User: What is the target, and how does the starting design sit against it?

The target sequence is: MGTRKLYLVFSKPPDRVSDDEYQRWYDVHARENIQSPGFVSARRFAITPSRGDDAPLSHLALYEYEDEQQVWRDDLDRRIGLGMIQLPEWFREITFQSWDCSALSDRIDP

The starting design is: NLKGVSLSEGLSILRKAFFRFIKEYPGKKAIELGQGISKIAYEALERKDFDKFEEYLEALDTPERAEEALKEYES

The two are predicted to dock like this:
């Protein structure tokens, strides 16, 4: 199995945006993002605090990719410049925090 | 001076300018203007017309400049 990398995007929609509207846009958005070469998959998660109360961002989009990060970043930047990525009018109000992760081990199974 | 900037570096510059623009100017109109300018800026970058690329990046300064640049391009 090749080296798997993750692009983790945490987010919180503005309070005025319903969960349904945010989900509908984000489902399209994630699908658009993974069209760039190198992506393996995307999955979205709701975040629940683990025994704590500090989960300031409630959504996670988890992207798996292979190859160099610059490959999909250049393609995604190109598609943004061409107006091919749907951006809602409230896009600037979303709080985003993202991380790039490289695997430190093979997958560990039970 | 953006002469000779790589495609990858130019795309990064353009993305940053676009998102700064829509962060500064609210509303659907700003997104539409920014996307319009971003498209023609990308086209200039792809053909290595760095003077036009810089001109279009500068048009992402205000909605008024973006709108004027788009009108001129379409003429």
């Amino acid at each position: 199995m090749g080296t798997r990398k993750l692009y983790l995007v945490f987010s919180k929609p503005p309070d005025r945006v319903s969960d349904d509207e945010y989900q509908r846009w984000y489902d399209v958005h994630a699908r658009e993002n993974i069209q760039s070469p190198g992506f393996v998959s995307a999955r979205r998660f709701a975040i629940t605090p683990s025994r704590g109360d500090d989960a300031p961002l409630s959504h996670l989009a988890l992207y798996e990719y292979e190859d160099e990060q610059q490959v999909w970043r250049d393609d995604l930047d190109r598609r943004i410049g061409l107006g091919m990525i749907q951006l809602p009018e409230w896009f600037r109000e979303i709080t985003f925090q993202s991380w790039d992760c490289s695997a430190l081990s093979d997958r560990i199974d039970p | 001076n953006l002469k000779g900037v790589s495609l990858s570096e130019g795309l990064s510059i353009l993305r940053k300018a676009f998102f700064r623009f829509i962060k500064e100017y609210p509303g659907k109109k700003a997104i539409e203007l920014g996307q319009g300018i971003s498209k023609i800026a990308y086209e200039a970058l792809e053909r290595k017309d760095f003077d036009k690329f810089e001109e279009y990046l500068e048009a992402l300064d205000t909605p008024e400049r973006a709108e004027e640049a788009l009108k001129e391009y379409e003429s």

Expert: The target is an EthD domain-containing protein from Solirubrobacterales, possibly just one domain of it, and the design is a 75-residue minibinder. All structures and binding outcomes here are computed predictions, not measurements.

Along the binder's first helix, Ser8, Leu11 and Arg15 face a polar stretch of the target comprising Gln70, Asp74, Asp77 and Arg78. Phe18, Phe19 and Ile22 cover the target's hydrophobic Ile80, Leu87 and Phe91, while Lys23 and Pro26 reach its Arg92. From the second helix, Ile31 meets the target's Glu89, and Ser38, Lys39 and Tyr42 lie along its Arg78, Gly81 and Leu82. Each round makes substitutions in the running best binder and is compared with it.

User: The first round makes R15S and F19K in the first helix. Arg15 forms a salt bridge with the target's Asp77, and Phe19 rests against its Ile80 and Phe91. What happens?

Expert: The pair is predicted to bind worse, and the starting design stays. The variant has no reliable placement, so its contacts are unknown. A charged lysine plausibly suits the hydrophobic patch poorly, but the two effects cannot be separated.

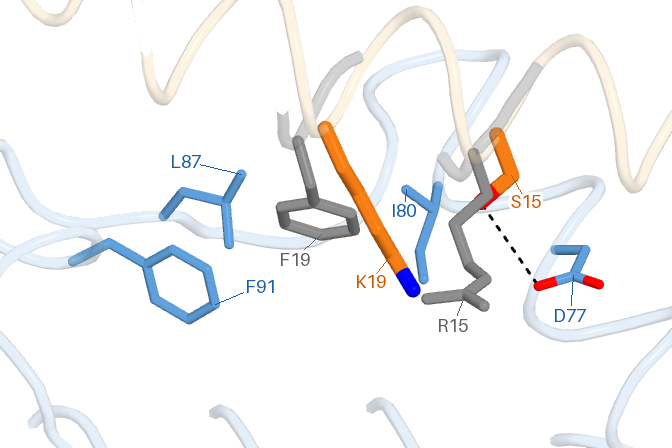
R15S and F19K near target Asp77, Ile80, Leu87 and Phe91, with old side chains gray, new ones orange and target residues blue. The close-ups each come from a single predicted structure, whose polar contacts are dashed; the text follows the consensus of the predictions, so the two can differ.

User: What about K39D and Y42N in the second helix? Lys39 makes a backbone-to-backbone hydrogen bond with the target's Gly81, and Tyr42 lies against its Arg78 and Leu82.

Expert: These are expected to hurt and are dropped. The binder's position becomes uncertain. Asparagine lacks tyrosine's broad ring, and both new residues favor a helix less, so packing or helix stability could suffer.

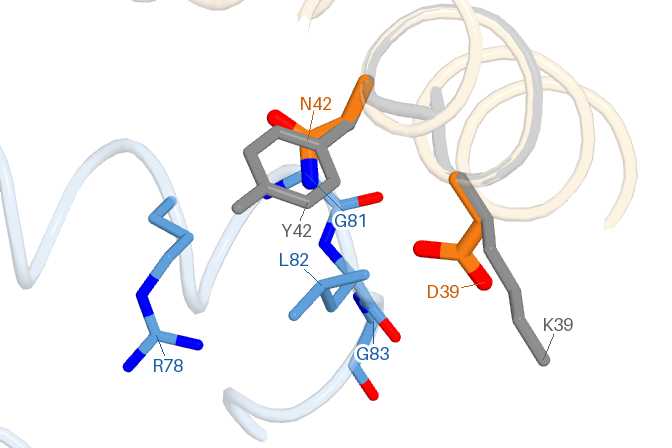
Y42N and K39D, laid onto the earlier design's pose, beside target Arg78, Gly81, Leu82 and Gly83.

User: Next come S8H and F19W. Ser8 hydrogen-bonds to the target's Gln70 and Asp74, and Phe19 still covers its Ile80 and Phe91.

Expert: This variant comes out behind in the prediction, with no dependable pose, and is set aside. Both side chains grow, so crowding at either site is a possible cause.

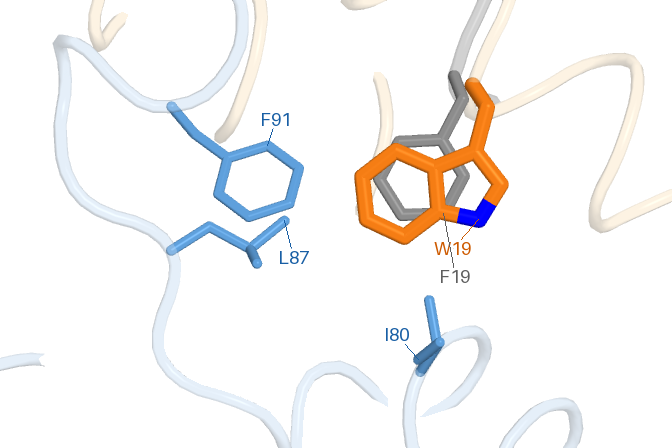
F19W beside target Ile80, Leu87 and Phe91.

User: How does P26G fare? Pro26 sits in the loop after the first helix, against the target's Arg92.

Expert: It is predicted to bind better and becomes the running best. Gly26 only grazes the target's Arg92, but new contacts appear elsewhere. The binder's Glu24 hydrogen-bonds to Arg92 through a backbone group, Gly27 forms a backbone-to-backbone hydrogen bond with the target's Glu89, and Arg15 reaches its Ile80. Proline restricts the backbone, so glycine probably lets the loop settle into a better fit.

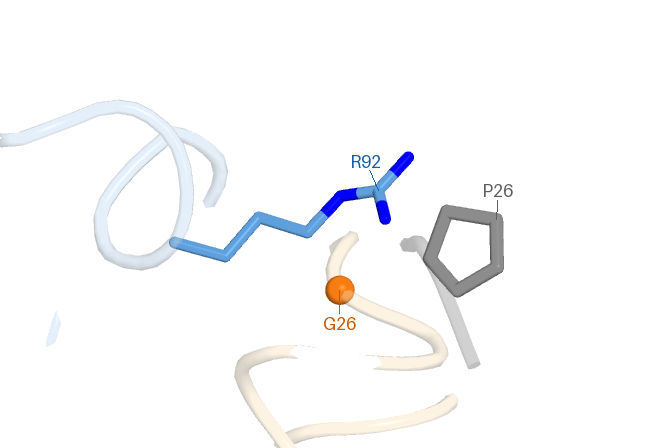
P26G next to target Arg92.

User: With Gly26 in place, what do L11R and F19M do? Leu11 now touches the target's Asp77 and Arg78, and Phe19 its Ile80 and Phe91.

Expert: They are predicted to bind far worse and are discarded. No trustworthy arrangement emerges. Arginine might pair with the target's Asp77, but it could also be repelled by Arg78, and methionine gives up a flat ring for a flexible chain. Either substitution could be responsible.

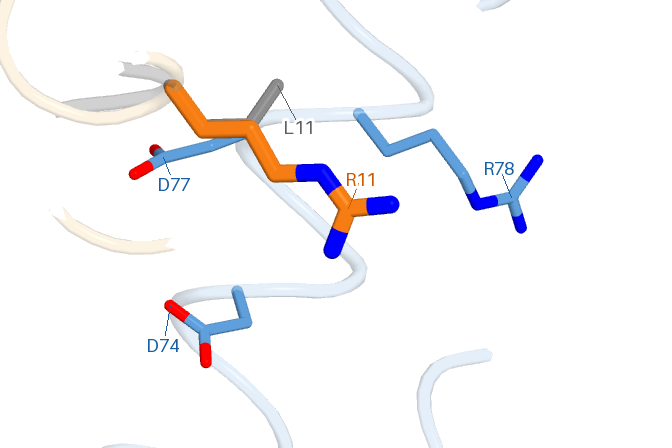
L11R among target Asp74, Asp77 and Arg78.

User: And L11Y with Q35H? Leu11 has those same contacts, while Gln35, in the second helix, hydrogen-bonds to the backbone of the target's Ile85.

Expert: The prediction puts this pair far behind, so the running best stays. Its pose is unresolved. Tyrosine may be too bulky in leucine's place, or histidine may be unable to reproduce glutamine's reach to the backbone.

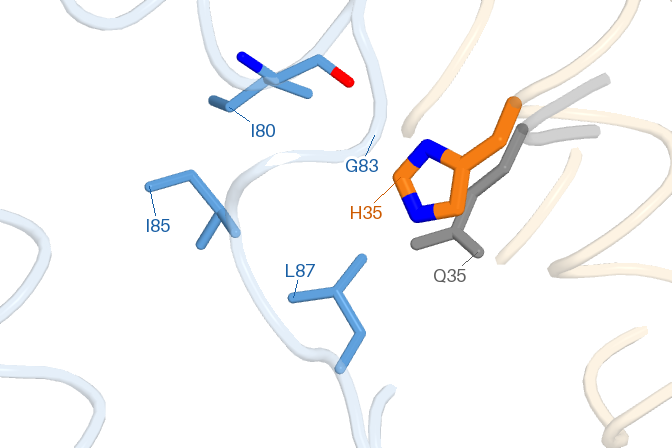
Q35H near target Ile80, Gly83, Ile85 and Leu87.

User: What about K23R alone? Lys23, late in the first helix, has a hydrogen bond with the target's Arg92 that involves the backbone.

Expert: It is predicted to be neutral and is not taken up here. Arg23 makes the same bond, as seems reasonable for a backbone contact and a swap between long, positive side chains.

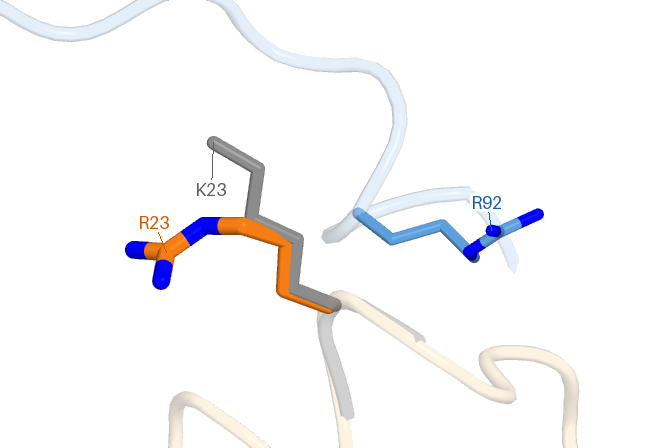
K23R beside target Arg92.

User: The next round pairs A17F with F19Y. Ala17, in the first helix, has no consistent target contact, and Phe19 lies against the target's Ile80 and Phe91.

Expert: Together they are predicted to be deleterious, and neither is kept. Tyr19 touches the same target residues, and Phe17 makes no lasting contact, so the contacts do not explain the loss. The added hydroxyl may be awkward in a hydrophobic patch, or Phe17 may disturb the binder's own packing.

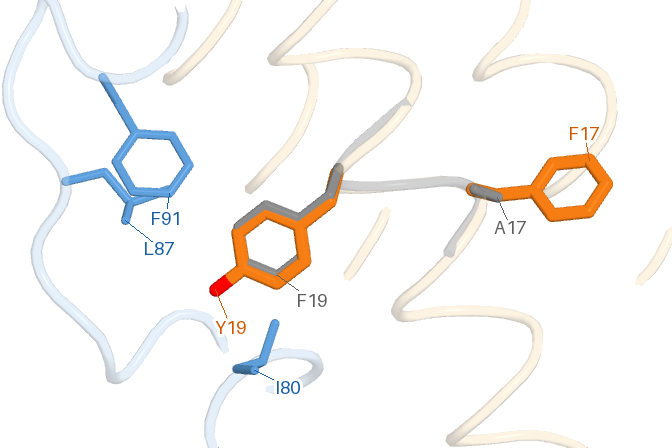
F19Y and A17F, shown with target Ile80, Leu87 and Phe91.

User: Now K23R is combined with S38F. Lys23 has its bond to the target's Arg92, and Ser38, in the second helix, touches its Gly81.

Expert: This combination is expected to help, and both substitutions join the running best. Arg23 keeps its bond, while Phe38 spans the target's Arg78 and Gly81. The binder's Leu11 gains contact with the target's Asp74, Lys39 gains Leu82, and Gln35 bonds to the backbone of Ile80. Arg15 and Phe18 lose the target's Ile80, and Ile31 loses its Glu89.

Since K23R alone made no predicted difference, S38F is the likely source of the gain. Glycine has no side chain, so the target's Gly81 probably leaves room for a ring that serine cannot fill.

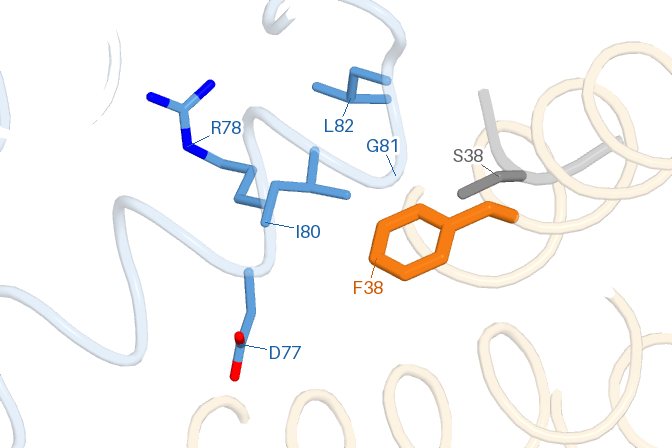
S38F by target Asp77, Arg78, Ile80, Gly81 and Leu82.

User: What does G4N do? Gly4 is in the binder's opening loop, with no regular target contact.

Expert: It is predicted to be harmless but no better, so glycine stays. Asn4 does not engage the target either, which probably explains the tie.

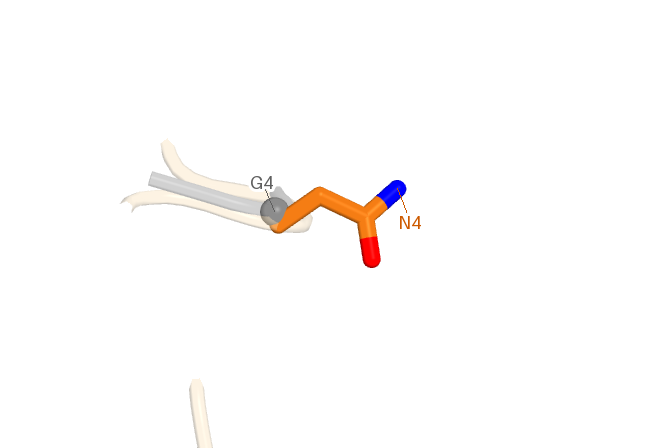
G4N, with no target residue close enough to draw.

User: How about E24R? Glu24, at the end of the first helix, has the backbone-mediated hydrogen bond to the target's Arg92.

Expert: The two come out about level in the prediction, and Glu24 is retained. Arg24 only brushes the target's Arg92, suggesting that neither the bond nor the negative charge contributes much in this design.

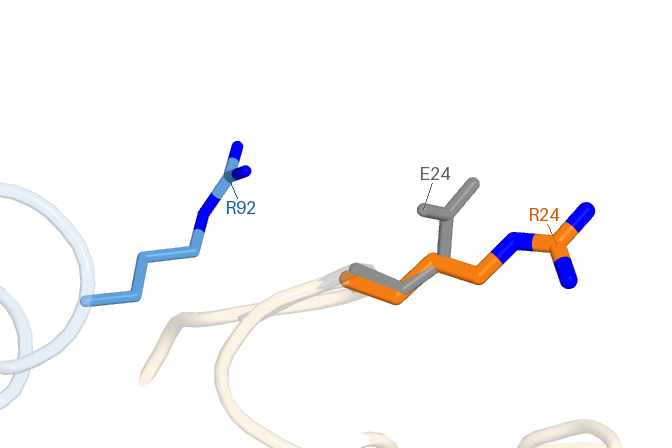
E24R next to target Arg92.

User: Next are R23E and Q35W. Arg23 has its backbone hydrogen bond with the target's Arg92, and Gln35 bonds to the backbone of its Ile80 and touches Gly81.

Expert: These are predicted to be very harmful and are rejected. The variant cannot be placed with confidence. Tryptophan may be too large where glutamine fits against the target's backbone, though the charge reversal at position 23 could also contribute.

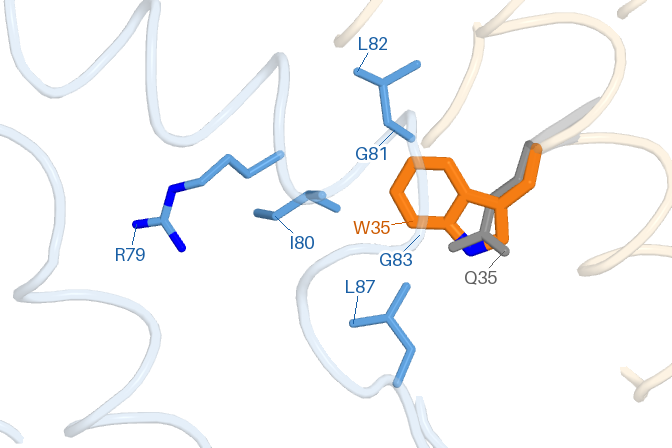
Q35W, laid onto the earlier design's pose, near target Ile80, Gly81, Leu82, Gly83 and Leu87.

User: What happens with R15S and F21L, both in the first helix? Arg15 forms the salt bridge with the target's Asp77, and Phe21 has no stable target contact.

Expert: This pair comes out ahead in the prediction and becomes the running best. Ser15 still touches the target's Asp77, without the salt bridge, and Leu21 stays off the interface. The binder's Phe18 gains the target's Gly81 but loses Leu87, Leu11 loses Asp77, and Phe19 loses Phe91.

These contacts offer no clear explanation, and neither substitution can claim the gain alone. The salt bridge does appear dispensable here. That casts suspicion on F19K in the first round, although the background was different.

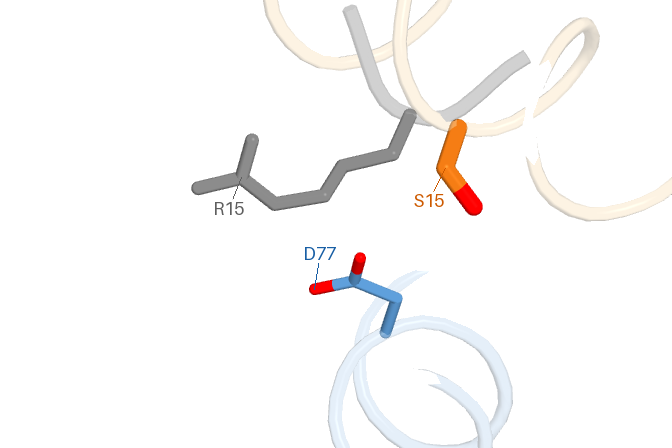
R15S beside target Asp77.

User: What about G4N with A69E? Neither Gly4 nor Ala69, in the fourth helix, is in steady contact with the target.

Expert: Predicted binding is essentially unchanged, and neither is carried forward. Both new side chains also lack lasting target contacts, so they probably have little to influence.

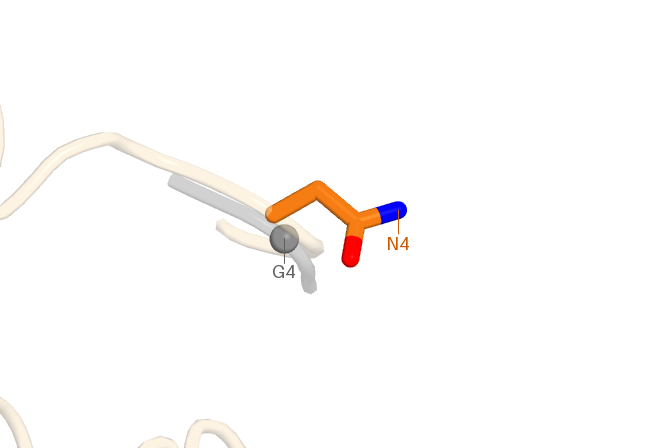
G4N, with no target residue near enough to show.

User: And F19S with Y42F? Phe19 now rests on the target's Ile80, and Tyr42 on its Arg78 and Leu82.

Expert: They are expected to hurt badly, so the running best stands. No reliable pose is found. Serine removes a whole hydrophobic ring, whereas Y42F removes only a hydroxyl. That makes F19S the likelier cause, but the pairing leaves it unproven.

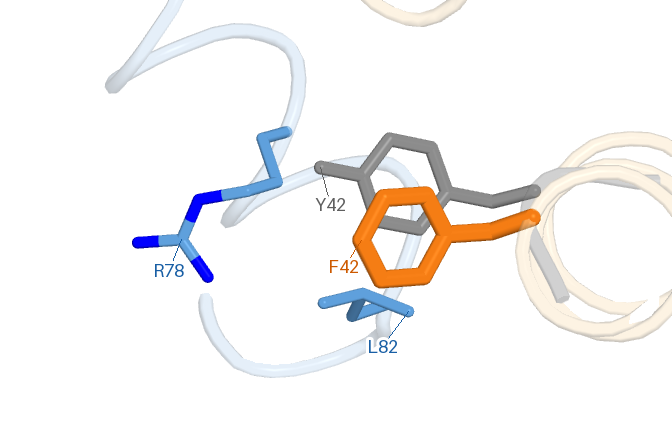
Y42F beside target Arg78 and Leu82.

User: What does F50Y do? Phe50, in the third helix, has no persistent target contact.

Expert: It is predicted to be neutral and is not adopted. Tyr50 also stays off the interface, where the extra hydroxyl seems to matter little.

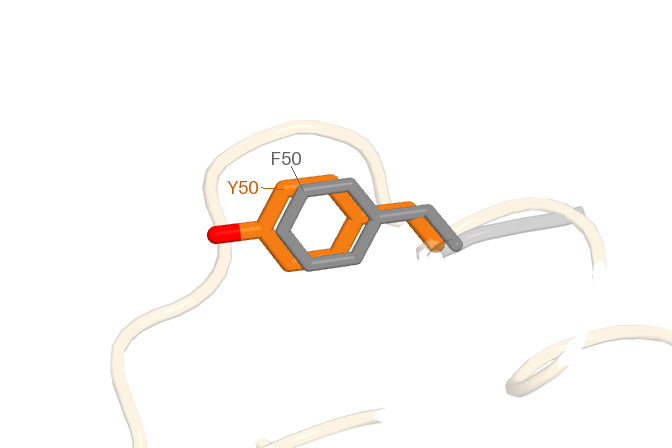
F50Y, with no target residue within drawing range.

User: Which design is best overall?

Expert: The one carrying R15S, F21L, K23R, P26G and S38F. It is predicted to bind far better than the start, with a confidently modelled interface.

Its sequence is: NLKGVSLSEGLSILSKAFFRLIREYGGKKAIELGQGIFKIAYEALERKDFDKFEEYLEALDTPERAEEALKEYES

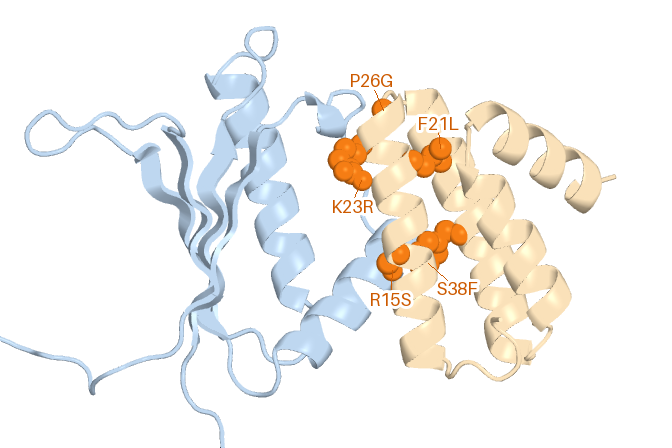
The whole final complex, with the target pale blue, the binder pale orange and side chains that differ from the start as orange spheres.

User: So what does this target want from a binder?

Expert: The predictions favor hydrophobic and aromatic cover over the target's helical stretch from Asp74 to Leu82. On the binder's first helix, Leu11 meets the target's Asp74 and Arg78, Phe18 covers Ile80 and Gly81, and Phe19 covers Ile80. On the second, Phe38 and Tyr42 lie over the target's Arg78 and Leu82, with Phe38 also covering Gly81. The binder's Lys39 adds contact with the target's Leu82, and Ile31 with its Leu87.

Small or slender polar side chains complete the modelled fit: Ser8 bonds to the target's Asp74, Ser15 touches Asp77, and Gln35 bonds to the backbone of Ile80. The predictions also favor glycine over proline at binder position 26, beside Gly27's backbone bond to the target's Glu89. The clearest individual gains come from that glycine and the ring at position 38.

They lean against replacing the binder's Phe19 or Tyr42, enlarging Ser8 or Leu11, and putting a ring in place of Gln35. Each of those was tried only alongside another substitution, so they are cautions rather than firm rules. The substitutions tried at binder positions 4, 24, 50 and 69 offer no predicted gain.